# Reading a minibinder's interface with thiopurine S-methyltransferase

The binder covers a broad surface of thiopurine S-methyltransferase from Bacteroidota, made of exposed strand edges, a hydrophobic sheet face and neighbouring loops. Two strands of the 80-residue minibinder pair with target strands, while its helices lie across the sheet and loops. All structures and outcomes here are computed, and none is confirmed by experiment.

Target: MPHKNISVHHGDFFEHRGNYDLILEQTFFCALPPGLRENYAKKMQQLLNPGGTLAGVLFHIEFEKAGPPFGGHTREYQKLFDPCFHIHKMEPCYNSIAPRDGHEVFIHLIKK

Starting binder: NLSEKHKRKAVMVLKLVGRKAPMVEFEVKSKKEFLELIENTPKFMEEIREEVRERYKDSEEFKNFLNPDEFDEEIRRRLR

Computed backbone of the complex, before any changes:
Amino acid sequence: MPHKNISVHHGDFFEHRGNYDLILEQTFFCALPPGLRENYAKKMQQLLNPGGTLAGVLFHIEFEKAGPPFGGHTREYQKLFDPCFHIHKMEPCYNSIAPRDGHEVFIHLIKK
Amino acid sequence: NLSEKHKRKAVMVLKLVGRKAPMVEFEVKSKKEFLELIENTPKFMEEIREEVRERYKDSEEFKNFLNPDEFDEEIRRRLR
Repeated sequence: MPHKNISVHHGDFFEHRGNYDLILEQTFFCALPPGLRENYAKKMQQLLNPGGTLAGVLFHIEFEKAGPPFGGHTREYQKLFDPCFHIHKMEPCYNSIAPRDGHEVFIHLIKK
Repeated sequence: NLSEKHKRKAVMVLKLVGRKAPMVEFEVKSKKEFLELIENTPKFMEEIREEVRERYKDSEEFKNFLNPDEFDEEIRRRLR
């Protein structure tokens, strides 16, 4: 992969400062308590440049026990993201990694 | 809304512990790469995790962020 030039910053996501054209999501959203989901959406919008994209996968599953991981459903995610994002795609993920096959929704969101 | 030919800045946020998360920044050099990253997020993020895992394999700070098997094991347990 042509990604040898990576920089790693470790810190509190909600205090992070940055200006990105693309944010990729996998396994971070589901680690957040659901009460922080609105803050997540607002922070992701804040971190994006105009016209920027939030893309990746979220779980589409109801977990039996309290998380993390925390799950959800497409309708819930649509309501969550619609205030801050144009929803370009939100559909069943067809290329999940094997342990998660059938249990993820792909998101492609564009900053409002 | 994507400007072609301009360099793009991307970030990937790995799993968090408490409020802290590793944020992996990189340059996206073309619109083609931008779209490929979006379409192939699951495979791409797995590859980046492996690169970060190798780079920081001796770091206790990143240990919990770099073990996706723990998260996947919990998911399997909850599904069954």

Mutations always refer to the binder. Each mutant is built on and compared with the baseline, the best design so far.

## The paired strands and their surroundings

Q: Does K7Y with R19N weaken or strengthen binding?

A: Neither; predicted binding is steady. N19 gives up arginine's salt bridge to target D12 and backbone hydrogen bonding to target F13. Position 7 loses only a glancing touch on target D21. These loop contacts seem dispensable, and the baseline stays.

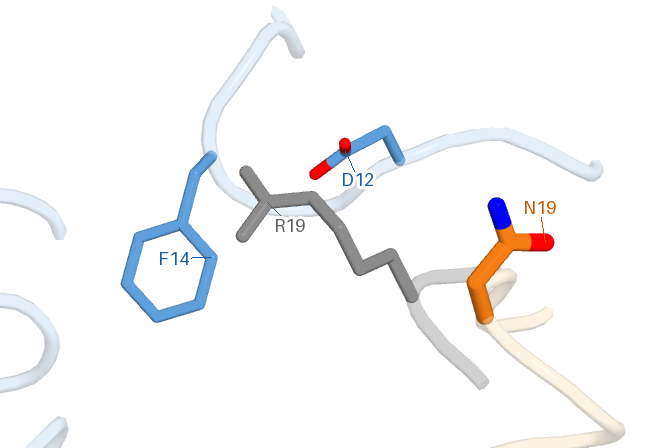
R19N near target D12 and F14, with the old side chain gray, the new one orange and target residues blue. The close-ups each come from a single predicted structure, whose polar contacts are dashed; only those that persist from model to model count as bonds in the text.

Q: Is the I38D mutant a worse binder than the baseline?

A: Yes, it is predicted to bind worse and is dropped. In helix 1, I38 packs against target L22, T53, A55 and H108. Aspartate instead forms a salt bridge with target K89 and a hydrogen bond with H108, which probably cannot repay the lost hydrophobic packing.

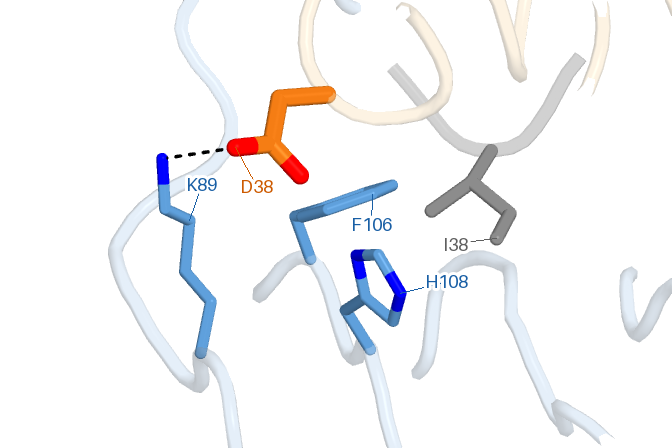
I38D with target K89, F106 and H108, the old binder overlaid on the new pose.

Q: Could R19Q with E74N weaken the interaction?

A: Unlikely; it should stay similar. Q19 only grazes target D12, and N74 in helix 3 lets go of target P69. Again the salt bridge looks optional. The baseline is unchanged.

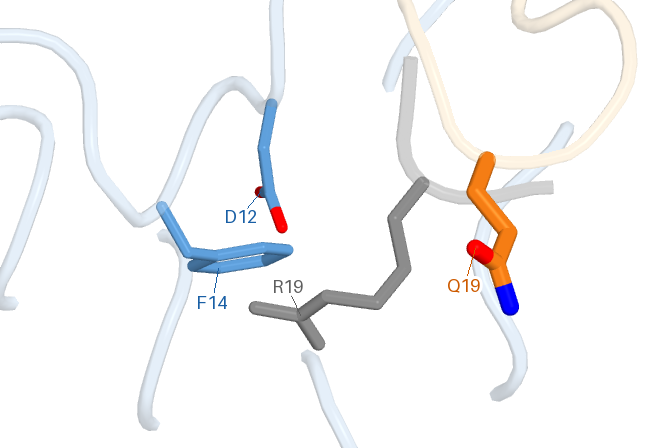
R19Q beside target D12 and F14.

Q: Is M12L with R78A a gain, a loss or neutral for binding?

A: Neutral in the prediction, so neither is kept. L12 in strand 1 settles onto target L24, which methionine only brushed. In helix 3, A78 touches target I61 but loses arginine's hydrogen bonds to the backbone of target K65 and A66. The effects may be small or may cancel.

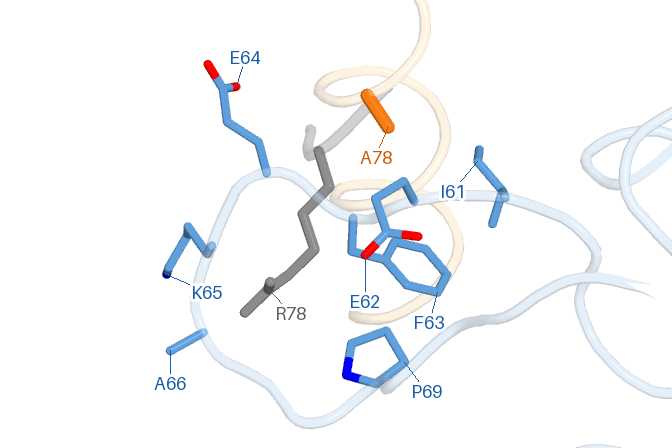
R78A beside the target stretch from I61 to A66, and P69.

Q: Does A10R with V11I weaken or strengthen binding?

A: It weakens predicted binding and is discarded. Originally, binder K9 and V11 hydrogen-bond to the target backbone at D21, L22 and L24. Now R10 pairs with D21 and L22, while I11 loses valine's backbone bonds and its packing on target Y20 and I23. Strand 1 appears to slip out of register, though neither mutation can be blamed alone.

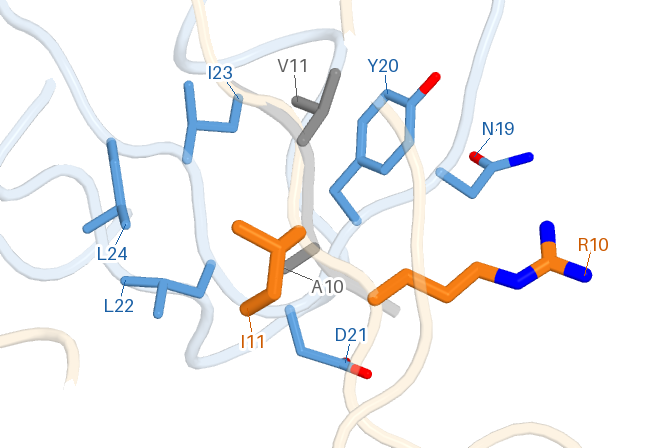
A10R and V11I along target N19 to L24.

## The region around target T27 and F28

Q: Is the binder worse after K15P with F44Y?

A: No, it is predicted to bind better, and both mutations enter the baseline. P15 packs on target T27, which lysine hardly reached. Y44 in helix 2 loses phenylalanine's packing on target M1 and L24, while binder F71 gains target A31 and P68. Proline may stiffen its loop helpfully, but the pair's contributions cannot be separated.

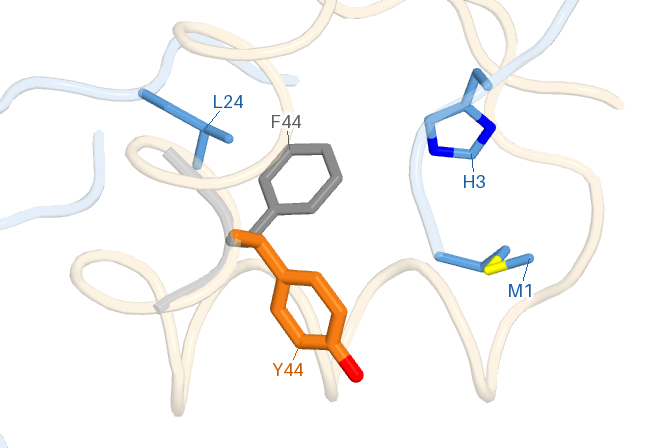
F44Y near target M1, H3 and L24.

Q: Could V13F weaken the interaction?

A: Unlikely; it should strengthen it, and it joins the baseline. Valine in strand 1 touches target F13 and F28. Phenylalanine keeps those and also reaches target H16, I23, M44 and L47. The ring apparently fills a hydrophobic pocket that valine leaves partly empty.

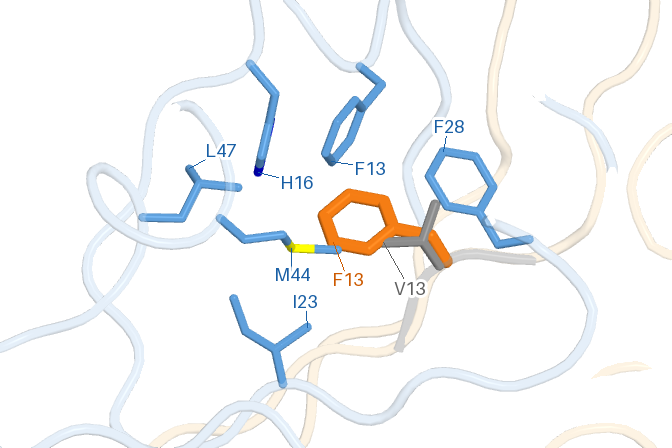
V13F among target F13, H16, I23, F28, M44 and L47.

Q: Is F13I a gain, a loss or neutral?

A: A predicted loss, so phenylalanine stays. Isoleucine reaches only target F13 and F28, just as valine did. Hydrophobicity alone seems insufficient here: the pocket likely needs the ring's reach and shape.

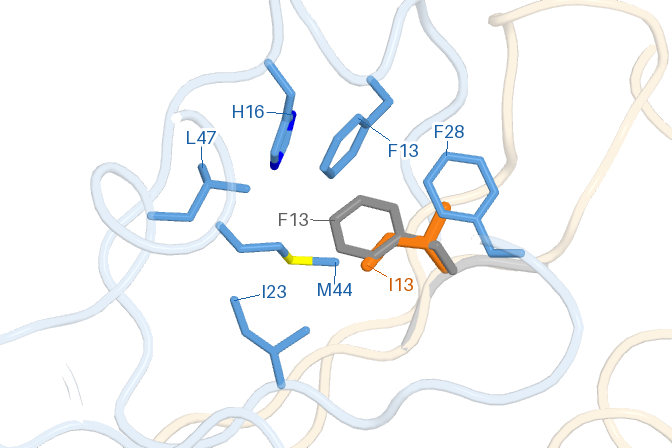
F13I among target F13, H16, I23, F28, M44 and L47.

## The helices and outer loops

Q: Does R78G weaken or strengthen binding?

A: Neither; modelled binding holds steady, and the baseline stands. Glycine gives up hydrogen bonds to the backbone of target K65 and A66 and scarcely touches target F63. As the alanine mutant suggested, arginine's hold on this loop seems to add little, perhaps because water can satisfy the same groups.

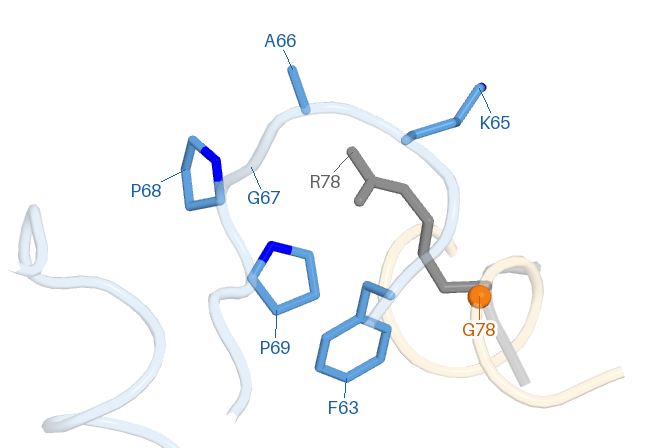
R78G near target F63 and K65 to P69.

Q: Is the L37F and M45F mutant a worse binder than the baseline?

A: No, it is expected to bind about the same and is not kept. F37 in helix 1 covers target L22 and L24, as leucine does. F45 in helix 2 retains target L24 and Q26 but loses E25. The rings seem to add bulk without finding new surface.

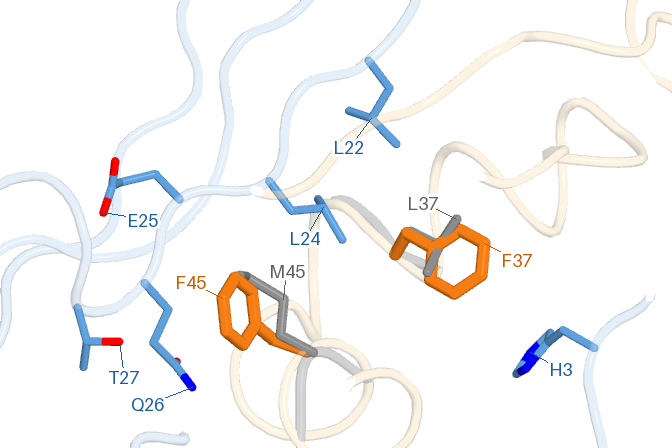
L37F and M45F near target L22 and L24 to T27.

Q: Could R8Y with F34Y weaken the interaction?

A: Unlikely; predicted binding stays similar, leaving the baseline in place. Y8 in strand 1 rests on target D21, as arginine does. Y34 in helix 1 keeps its packing and adds hydrogen bonds to target T53 and the D21 backbone. These may merely replace bonds to water.

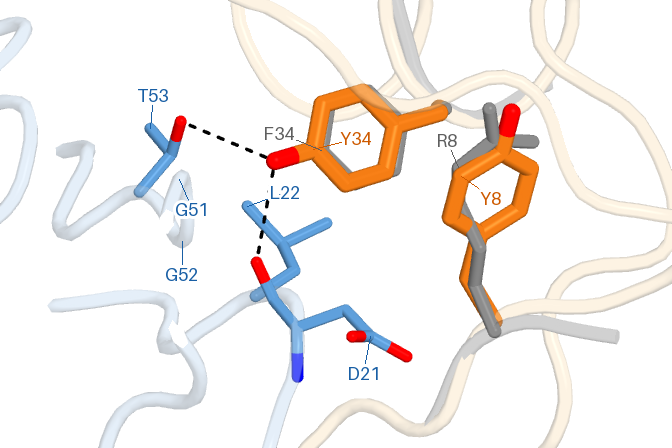
R8Y and F34Y near target D21, L22 and T53.

Q: Is P42K a gain, a loss or neutral?

A: A loss in the prediction, so proline remains. Near the start of helix 2, P42 packs on target N95, S96 and I97. Lysine leaves them for target Q26 and V57, forming a salt bridge with target E104 but approaching the positive R100. Binder E39 and N40 also lose hydrogen bonds to target N95. Lost loop contacts and charge repulsion plausibly outweigh the bridge.

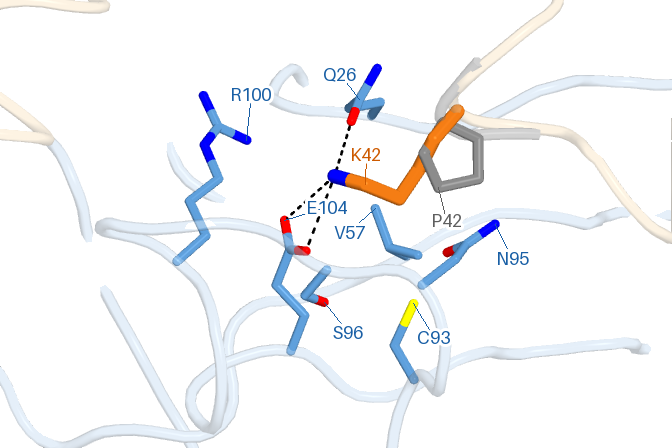
P42K with target Q26, V57, N95, S96, R100 and E104.

Q: Does P22V with M45F weaken or strengthen binding?

A: Neither; computed binding is level, and neither is adopted. Proline and valine at strand 2 position 22 both only skim target H9 and H10, so there is little to gain or lose. F45 again sits on target L24 and Q26.

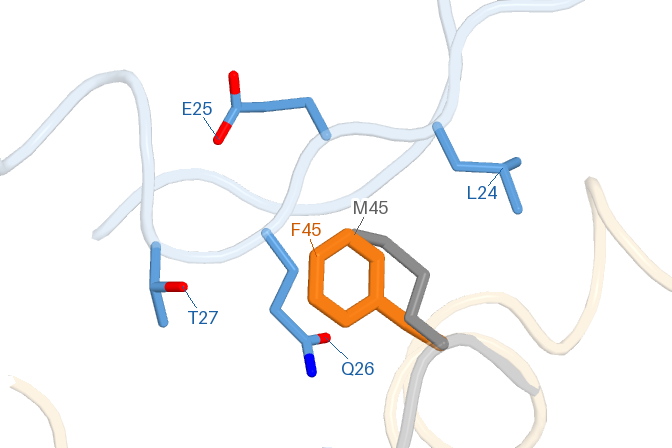
M45F beside target L24, E25, Q26 and T27.

Q: Is the binder worse after V17I with M45F?

A: No, it is predicted to bind about the same, and the baseline holds. Loop position 17 makes no lasting target contact with either side chain. F45 repeats its packing on target L24 and Q26, apparently an even trade for methionine.

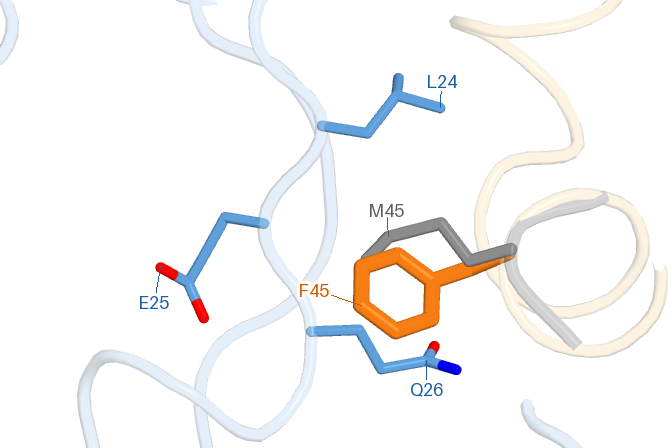
M45F against target L24, E25 and Q26.

Q: Could D72Y weaken the interaction?

A: Unlikely; it should stay similar, and it is not carried forward. In the baseline, D72 in helix 3 has no stable target partner. Tyrosine packs on and hydrogen-bonds to target T27, but binder F71 loses that same residue, so one contact may simply replace another.

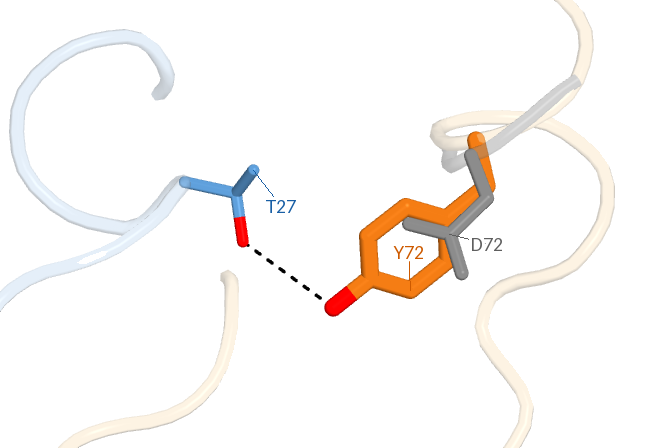
D72Y next to target T27.

Q: Is E33A with M45S a gain, a loss or neutral?

A: Neutral by prediction, so the baseline stays. A33 in helix 1 trades a hydrogen bond to target H3 for packing on target P2. S45 keeps only target Q26, while binder M12 and F26 pick up target L24, possibly compensating. Position 45 seems tolerant of both small and large side chains.

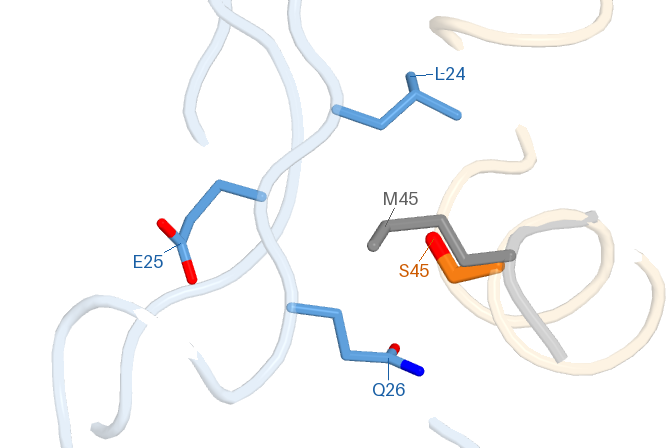
M45S near target L24, E25 and Q26.

Q: Does K7R weaken or strengthen binding?

A: Neither; predicted binding is steady, and lysine stays. Both side chains are positive, and both only graze target D21 from their loop, so the swap changes little.

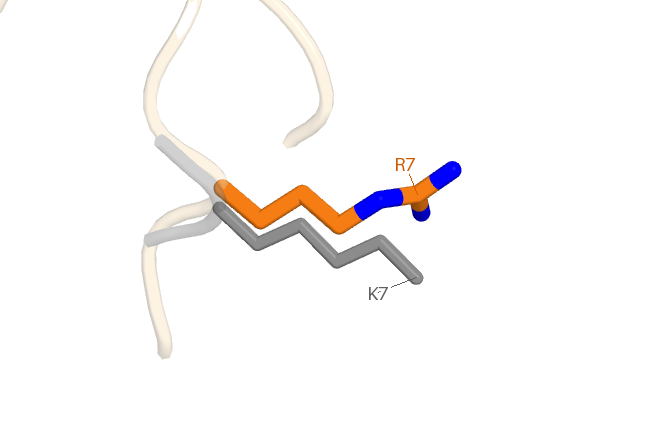
K7R, with no target residue close enough to be drawn.

## What the target wants

The best design carries V13F, K15P and F44Y. It is predicted to bind better than the starting binder, with a confidently modelled interface.

Final binder: NLSEKHKRKAVMFLPLVGRKAPMVEFEVKSKKEFLELIENTPKYMEEIREEVRERYKDSEEFKNFLNPDEFDEEIRRRLR

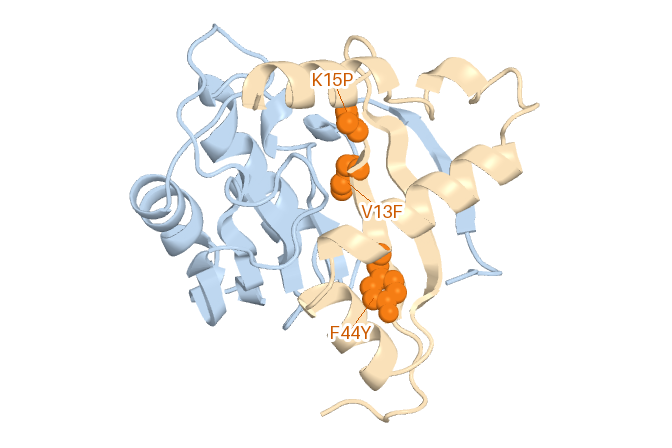
The final complex, with the target pale blue, the binder pale orange and side chains that differ from the start as orange spheres.

The predictions favor phenylalanine at binder position 13, filling the pocket lined by target F13, H16, I23, F28, M44 and L47. They favor hydrophobic isoleucine at 38 on the sheet face and compact proline at 42 against target N95 to I97. Binder A10 and V11 are best kept together, preserving the strand pairing, and P15 and Y44 are supported only as a pair.

Binder positions 7, 19, 45 and 78 tolerate the replacements tried, and extra hydrogen bonds at 34 or 72 bring no predicted gain. The models argue against shrinking the side chain at 13, shifting the register of strand 1, or trading the packing at 38 or 42 for a charge, even one that finds a salt bridge.